# Mutating a minibinder against a MaoC family dehydratase

The target, a MaoC family dehydratase from a Chloroflexota bacterium: MGSVITDVMQSFIGAKSPPITYRVSHRDVARFNAAIRGVLPPVENDPDLEGNEAMIEANPLILRSFITAPFDPPFPEPFHDVLDGGSRFKFIRPVVAGDEITAVRKMQEIFEKSGRFGPMLFKITEVSYSDASGELVATQESTSISYGRPAGSV

The starting design, a 68-residue minibinder: RFDADEPRELEVHRRGNELDVRANRPDAAALELARAAAALDFGLRARITSVVRREGDSLNVRVRLEPR

Predicted structure:
């Protein structure tokens, strides 16, 4: 009978979030690496950052820590609960300390499936990470699955 | 190592207390990325407990949480 997907929701296909730009500092790289390993940062990461150390490569998953803006206007969420349907990363170029990275999220696909708790809304989005020259550094394609009680109900 | 003609790819799916990670180049760098992905999703107590080969060159890496 009725689809969960409205004309307003369909109009979001191809929509992009407002861009957010982050600077990748040497400190950010050191803190990320320490957090991944569960240890204190090495002492050599003391802020003696001279120009020649600006080429230190980051673990590329540091990009996942960069928040994207919500869509504007916001996506009209039909359900309260959300599941993570997985992510696919493409790493095209290394990220180095000193880089400025701009993150933009794009709505690629919207579709529905029936589930145990009624209809489920699937959204596939892609975050593009670009450098200061506008060149693509990486992408993250993600699937979210919305389900359960209607959003906005109390 | 990055290759402009063949980007490094990583597919990440959470299955309960496990993280299923696939890589198009299953080398030491892919394992490091898998550990980083697990740390982001499960915190610092995640460890790689098995590495499972799938479909040709692909590598499935399973990560399990350490007990509390």
């Amino acid at each position: 009978m009725g689809s969960v997907i409205t004309d307003v929701m369909q109009s979001f296909i191809g929509a992009k979030s407002p861009p957010i730009t982050y600077r990748v500092s040497h400190r950010d790289v050191a803190r990320f690496n320490a957090a991944i390993r569960g240890v204190l940062p090495p002492v050599e990461n003391d802020p003696d950052l001279e120009g020649n150390e600006a080429m230190i490569e980051a673990n590329p998953l540091i990009l996942r820590s960069f928040i994207t803006a919500p869509f504007d206007p916001p996506f009209p969420e039909p359900f309260h609960d959300v599941l993570d349907g997985g992510s696919r990363f493409k790493f095209i170029r290394p990220v180095v300390a000193g880089d400025e990275i701009t993150a933009v999220r794009k709505m690629q696909e919207i579709f529905e499936k029936s589930g145990r708790f009624g209809p489920m809304l699937f959204k596939i989005t892609e975050v593009s990470y670009s450098d200061a020259s506008g060149e693509l550094v990486a992408t993250q394609e993600s699937t979210s699955i919305s389900y359960g009680r209607p959003a906005g109900s109390v | 190592r990055f290759d402009a003609d063949e980007p490094r790819e990583l597919e990440v799916h959470r299955r309960g207390n496990e993280l299923d990670v696939r890589a198009n180049r299953p080398d030491a760098a892919a394992l490091e990325l898998a550990r980083a992905a697990a740390a982001l999703d499960f915190g610092l107590r995640a460890r790689i407990t098995s590495v499972v080969r799938r479909e040709g060159d692909s590598l499935n890496v399973r990560v399990r949480l350490e007990p509390r």

The site combined a target strand, Asp84 to Phe91, with a helical surface bearing Phe32, Ala35, Ile36, Pro60, Leu61 and Arg64, and neighbouring loops. The binder's first strand paired with the target strand through the backbones of Arg8, Leu10 and Val12, while its helix lay against the helical surface.

All structures and binding effects described here were computed, not measured. Each variant was compared with the parent sequence, the best design up to that point.

## L10N, V12M and A36I

The combination of L10N, V12M and A36I was predicted to impair binding severely. In the parent, binder Leu10 and Val12 paired with the target strand and rested on its Phe89, while binder Ala36 met target Ile36 and Leu61. The variant could not be placed reliably. A polar amide and bulkier neighbours may have suited this hydrophobic surface poorly, but no single mutation could be blamed.

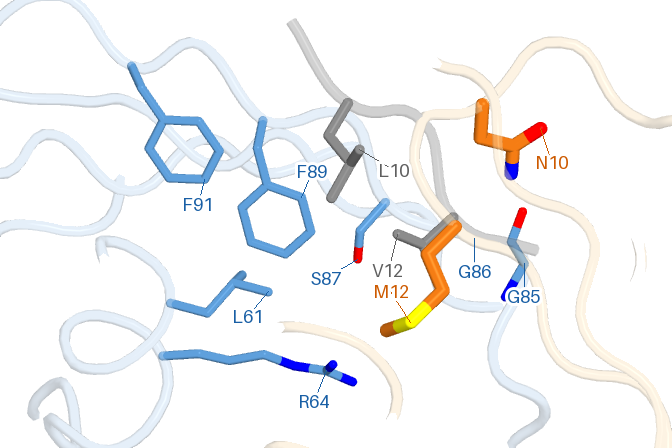
L10N and V12M, overlaid on the parent's pose near target Leu61, Ser87 and Phe89, with old side chains gray, new ones orange and target residues blue. Each close-up shows one of several predicted models, with close polar atoms joined by dashes; the text goes by what most predictions agree on, which may be fewer bonds.

## E9M

E9M made the binder less likely to bind, by the model. Glu9, on the first strand, had lain against target Lys90; methionine kept that contact and also reached target Arg88. Removing a negative charge beside these basic residues may have cost more than the extra packing returned.

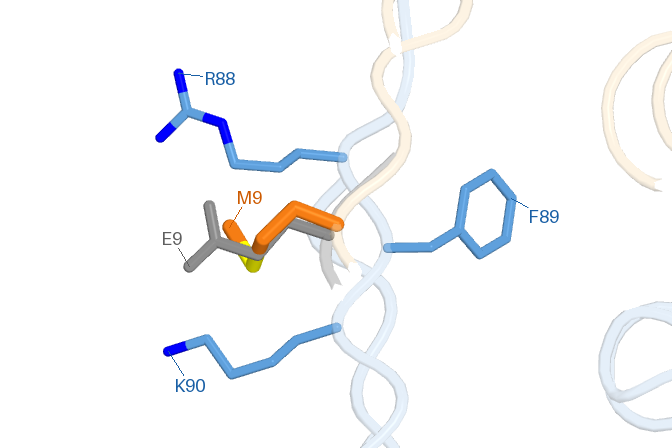
E9M with target Arg88, Phe89 and Lys90.

## A37I

Predicted binding was impaired by A37I, in the binder's helix. Alanine had only grazed target Leu61 and Arg64. Isoleucine pressed against Leu61, but binder Ala36 lost that residue and binder Leu33 lost target Phe91, suggesting that the added bulk unseated its neighbours.

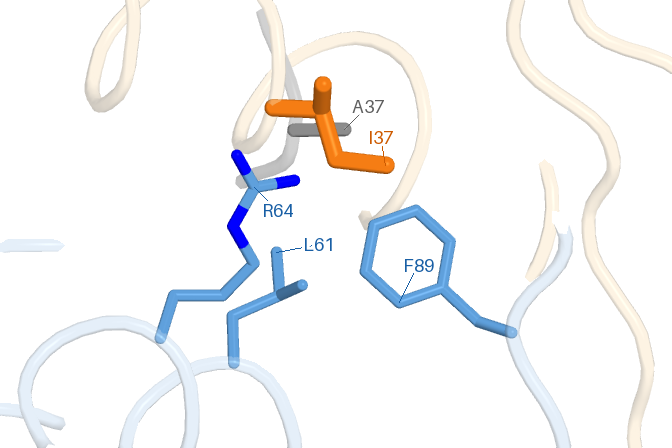
A37I with target Leu61, Arg64 and Phe89.

## P7F

With P7F, the model found binding far less likely. Pro7 had rested on target Ile92 in the loop leading into the binder's first strand, and the variant gave no dependable pose. Proline's compact, rigid ring may have helped position that strand.

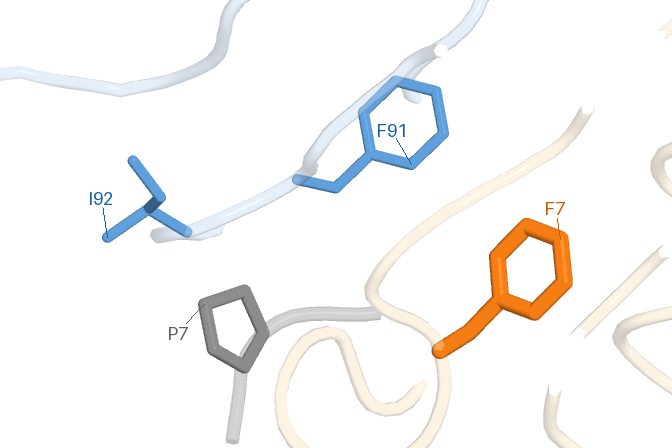
P7F, overlaid on the parent's pose beside target Phe91 and Ile92.

## I48A

I48A was predicted to improve binding and was carried forward. Neither side chain made lasting contact with the target from this position on the binder's third strand. Elsewhere, binder His13 gained target Gly85 and binder Ala36 lost target Leu61. These small shifts did not explain the gain.

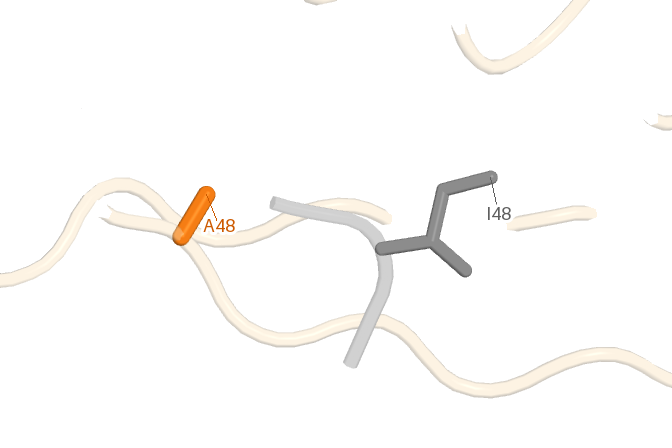
I48A, with the old binder overlaid on the new pose and no target residue close enough to draw.

## D41Y

The model rated D41Y more likely to bind, and it joined the parent sequence. Asp41, in the binder's helix, had formed a salt bridge with target Arg64; tyrosine packed against the arginine instead. Binder Ala36 also gained target Phe32 and Leu61, and the backbone of binder Glu32 hydrogen-bonded to target Asn59, although binder Phe2 and His13 lost some contact. An aromatic ring offers arginine a broad surface, which may have seated the helix better.

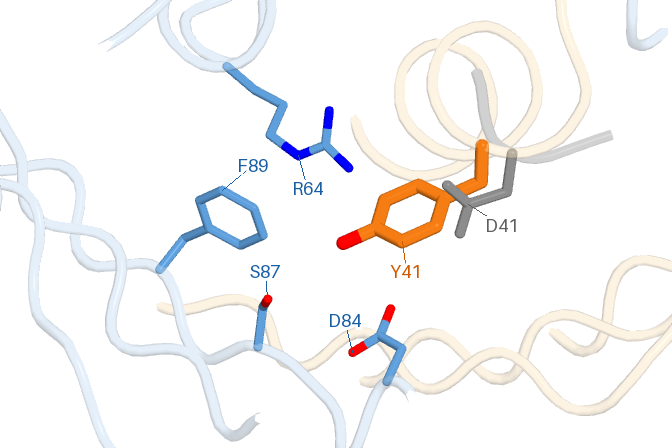
D41Y with target Arg64, Asp84, Ser87 and Phe89.

## A39V

A39V left predicted binding about the same and was not kept. The binder's helical Ala39 had touched target Ile36 and Val39, whereas valine touched target Phe32, Ala35 and Ile36. There was apparently room for the larger side chain, but no clear benefit.

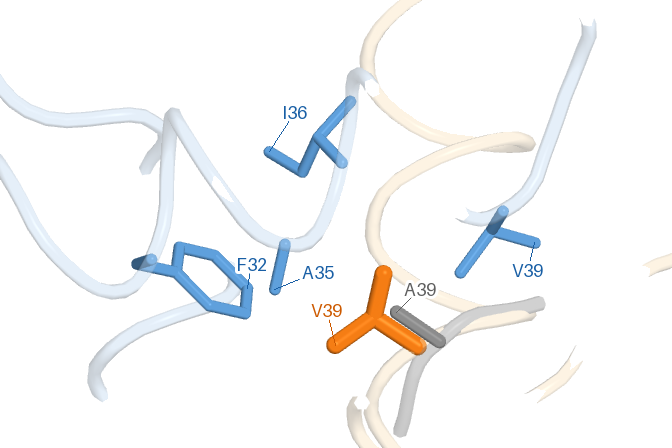
A39V with target Phe32, Ala35, Ile36 and Val39.

## R8I

A large loss of predicted binding followed R8I. Like arginine, isoleucine paired its backbone with target Phe91 and packed against that residue. Binder Leu10 shifted from target Leu61 toward Phe91, and binder His13 and Arg35 lost target Gly86 and Ile36, respectively. The local contacts did not account for so large an effect; arginine's charge or flexibility may have mattered.

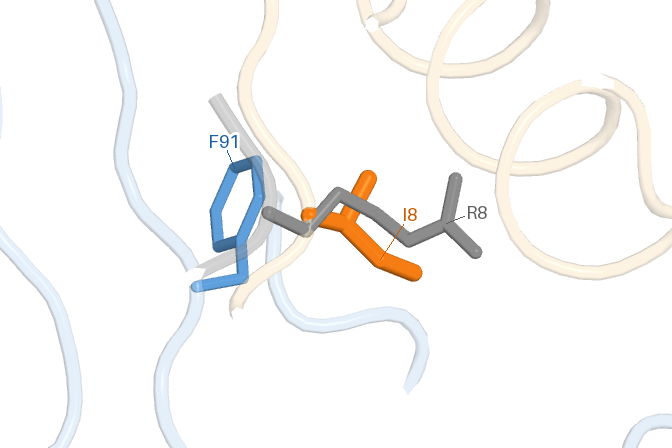
R8I with target Phe91.

## A39V, L44P and N60V

Together, A39V, L44P and N60V were predicted to improve binding, and all three entered the parent sequence. Binder Val39 now covered target Phe32, Ala35, Ile36 and Val39. In the loop after the helix, proline only brushed target Ala35, where Leu44 had packed, and position 60, on the fourth strand, still lacked persistent contact.

Binder Ala28, Leu31 and Arg35 gained target Leu49, Val43 and Val39, respectively, suggesting a more fully engaged helix. Since A39V alone had been neutral, the gain presumably required one or both of the other mutations, but their roles were not separated.

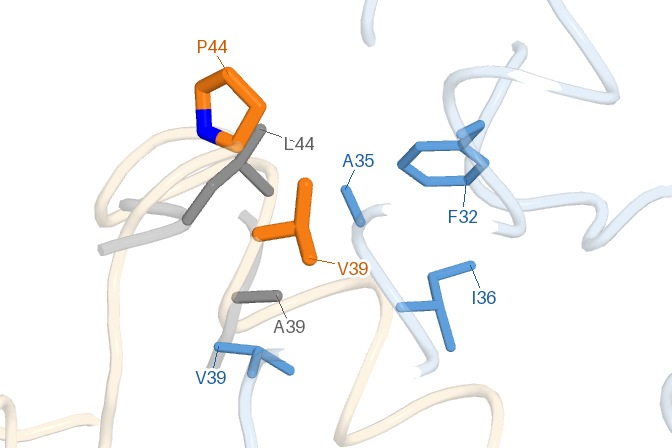
A39V and L44P with target Phe32, Ala35, Ile36 and Val39.

## L40I

L40I made no appreciable difference to modelled binding and was set aside. Isoleucine preserved this helix position's contacts with target Phe32, Leu61 and Arg64 and added Ser65, while binder Tyr41 lost Arg64. Either isomer seemed able to fill this largely hydrophobic space.

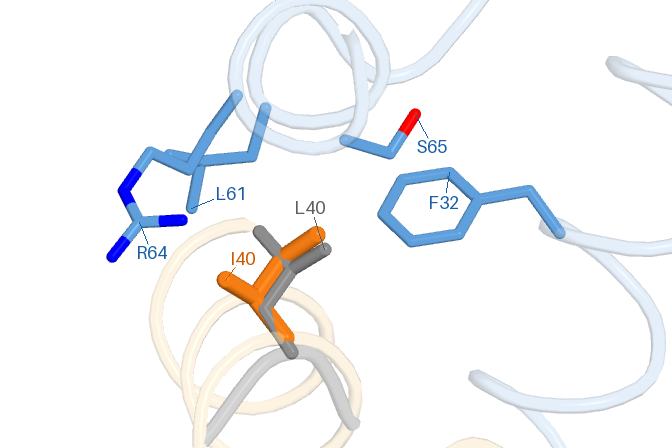
L40I with target Phe32, Leu61, Arg64 and Ser65.

## D27V

By the model, D27V was much less likely to bind. Asp27, just before the binder's helix, had been at the fringe of target Asp48 and Leu49, and valine made no sustained contact. Binder Ala28, Leu33 and Arg47 lost target Leu49, Phe91 and Gly38, respectively. Aspartate often caps the start of a helix and valine cannot, so the damage may have begun within the binder.

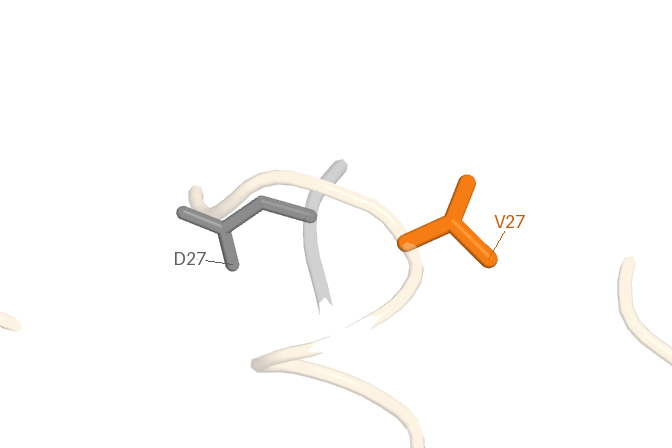
D27V, with the old binder overlaid on the new pose and no target residue near enough to show.

## A29P

Predicted binding was essentially unchanged by A29P, which was not retained. Neither residue engaged the target steadily, and proline is often tolerated in a helix's first turn. The binder did lose some packing on target Leu49 and Val43, and the salt bridge from its Arg54 to target Asp46, without evident cost.

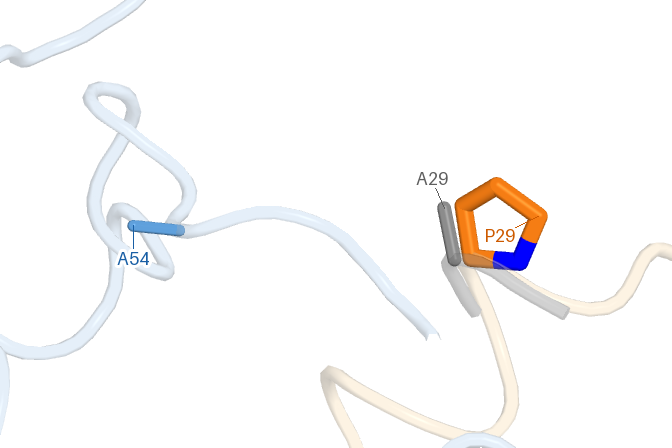
A29P with target Ala54.

## R8V, E32I and A38S

The variant carrying R8V, E32I and A38S was predicted to impair binding. Binder Val8 kept the backbone pairing and packing with target Phe91. In the helix, Ile32 lost the hydrogen bond to target Asn59, and Ser38 gave up alanine's contact with target Val39. As with R8I, binder Leu10 moved from target Leu61 toward Phe91, but any of the three mutations could have contributed.

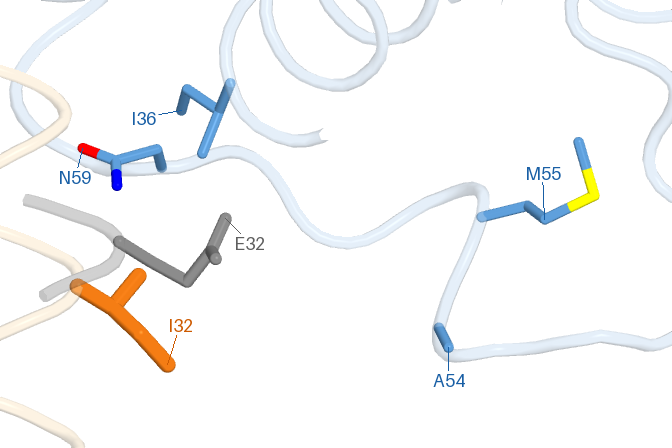
E32I with target Ile36, Ala54, Met55 and Asn59.

## V12I

V12I was about as likely to bind as the parent, by the model, and was not adopted. Isoleucine kept valine's backbone pairing with target Ser87 and its packing on Phe89, and also reached Leu61. Binder Leu10 lost its packing on Phe89, however, so the extra methyl group may simply have redistributed contact.

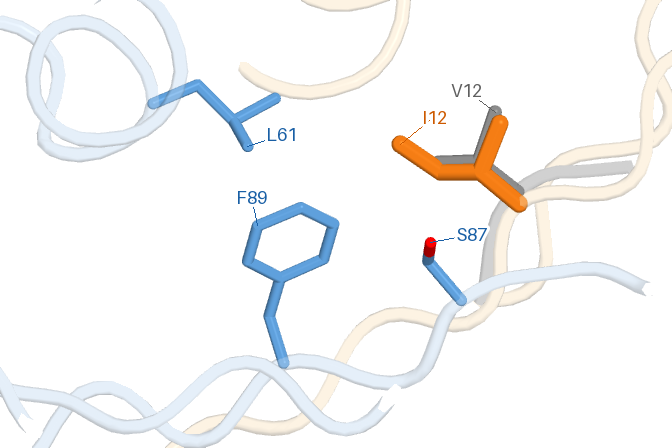
V12I with target Leu61, Ser87 and Phe89.

## E32D

The model saw little change in binding with E32D, and the parent stood. The hydrogen bond to target Asn59 survived, as was reasonable for a bond made by the binder's backbone. Binder Arg35 lost its hydrogen bonds to the backbone of target Leu40 and Pro41, with no clear penalty.

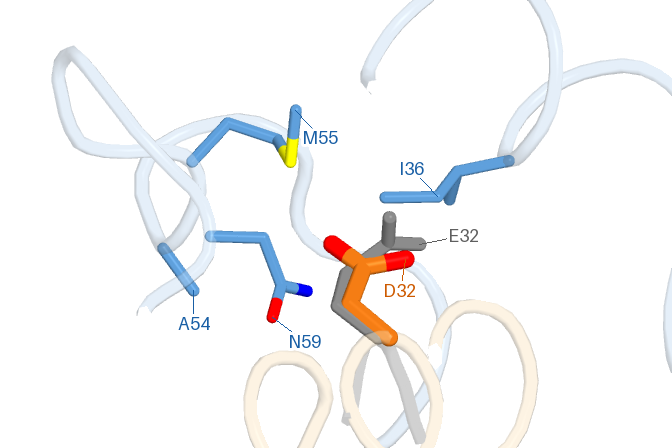
E32D with target Ile36, Ala54, Met55 and Asn59.

## E9D, L40V and A46L

Combining E9D, L40V and A46L made binding less likely in the model. The pose shifted: binder Asp9 left target Lys90, paired with Phe89 and took over contact with Phe91. Binder Arg8 lost its pairing with Phe91 and ended up near the like charge of target Arg88. In the helix, Val40 no longer reached target Leu61, and in the following loop Leu46 lost alanine's faint contact with target Gly38 and Val39. The slipped strand pairing was a plausible cause, though it could not be traced to one mutation.

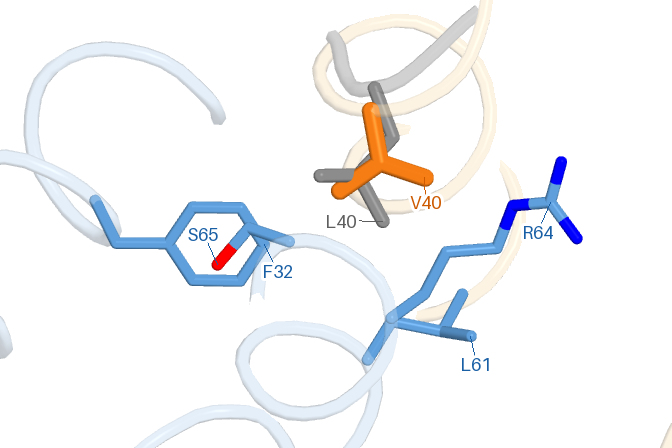
L40V with target Phe32, Leu61, Arg64 and Ser65.

## Y41W

Y41W neither improved nor impaired predicted binding noticeably, so tyrosine stayed. Tryptophan still lay against target Arg64 and extended to Phe89. This was consistent with an aromatic face being the useful feature, and with further ring area adding little.

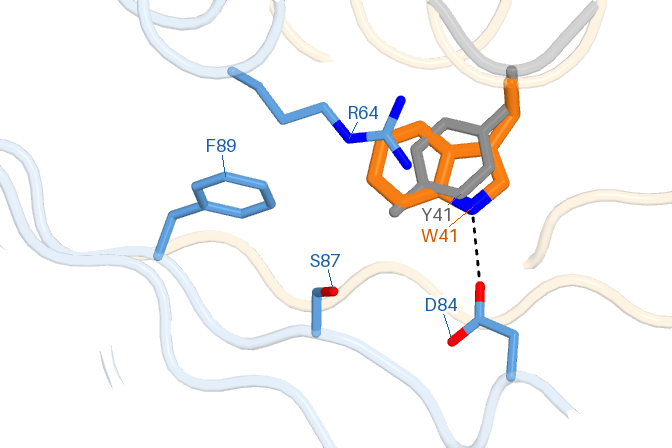
Y41W with target Arg64, Asp84, Ser87 and Phe89.

## A28S

After A28S, modelled binding remained about level, and the mutation was not kept. At the start of the binder's helix, serine maintained alanine's packing on target Leu49 but lost the backbone hydrogen bond with target Asp48. That bond appeared dispensable here.

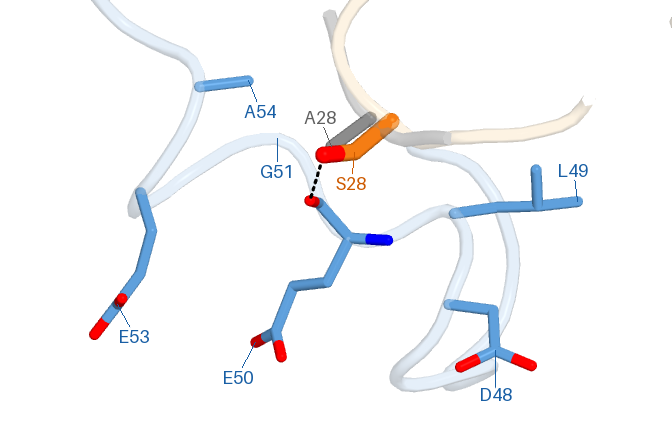
A28S with target Asp48, Leu49 and Glu50.

## The final design

The best design carried A39V, D41Y, L44P, I48A and N60V: RFDADEPRELEVHRRGNELDVRANRPDAAALELARAAAVLYFGPRARATSVVRREGDSLVVRVRLEPR

It was far more likely to bind than the starting design, by the model, and its interface was predicted with confidence. Its third strand also met the target, with binder Ala48 backbone-paired to target Val39 and binder Arg54 forming salt bridges to target Asp46 and Asp48.

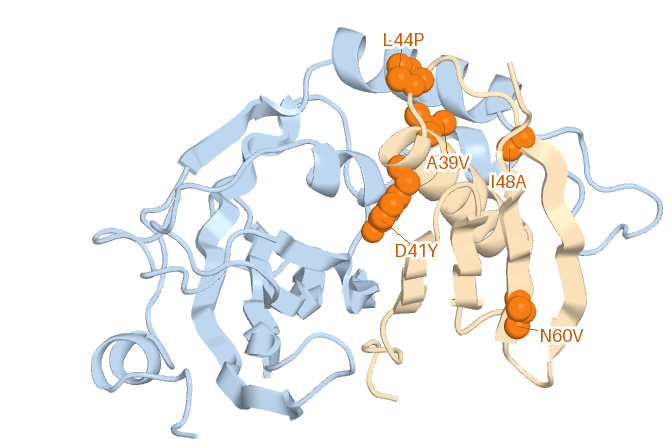
The final complex, with the target pale blue, the binder pale orange and side chains differing from the start as orange spheres.

## What this target wants from a binder

The predictions favored a binder strand paired with target Ser87, Phe89 and Phe91 through positions 12, 10 and 8. The preferred designs had leucine at 10 and valine or isoleucine at 12 over target Phe89, along with Pro7, Arg8 and Glu9, the last beside target Lys90.

On the binder's helix, the predictions favored hydrophobic side chains of fitting size against target Phe32, Ile36 and Leu61: leucine at 33, alanine at 36 and 37, alanine or valine at 39, and leucine or isoleucine at 40. Facing target Arg64, tyrosine at 41 outperformed aspartate, and tryptophan matched tyrosine. Beyond the helix, they favored alanine at 48, and Pro44 and Val60 as a set with Val39.

The changes to avoid, by the model, were a bulky aromatic at 7, hydrophobic replacements for Arg8, Glu9 or Asp27, and added bulk at 37. An extra contact alone was a poor guide, since several variants gained one with no predicted benefit.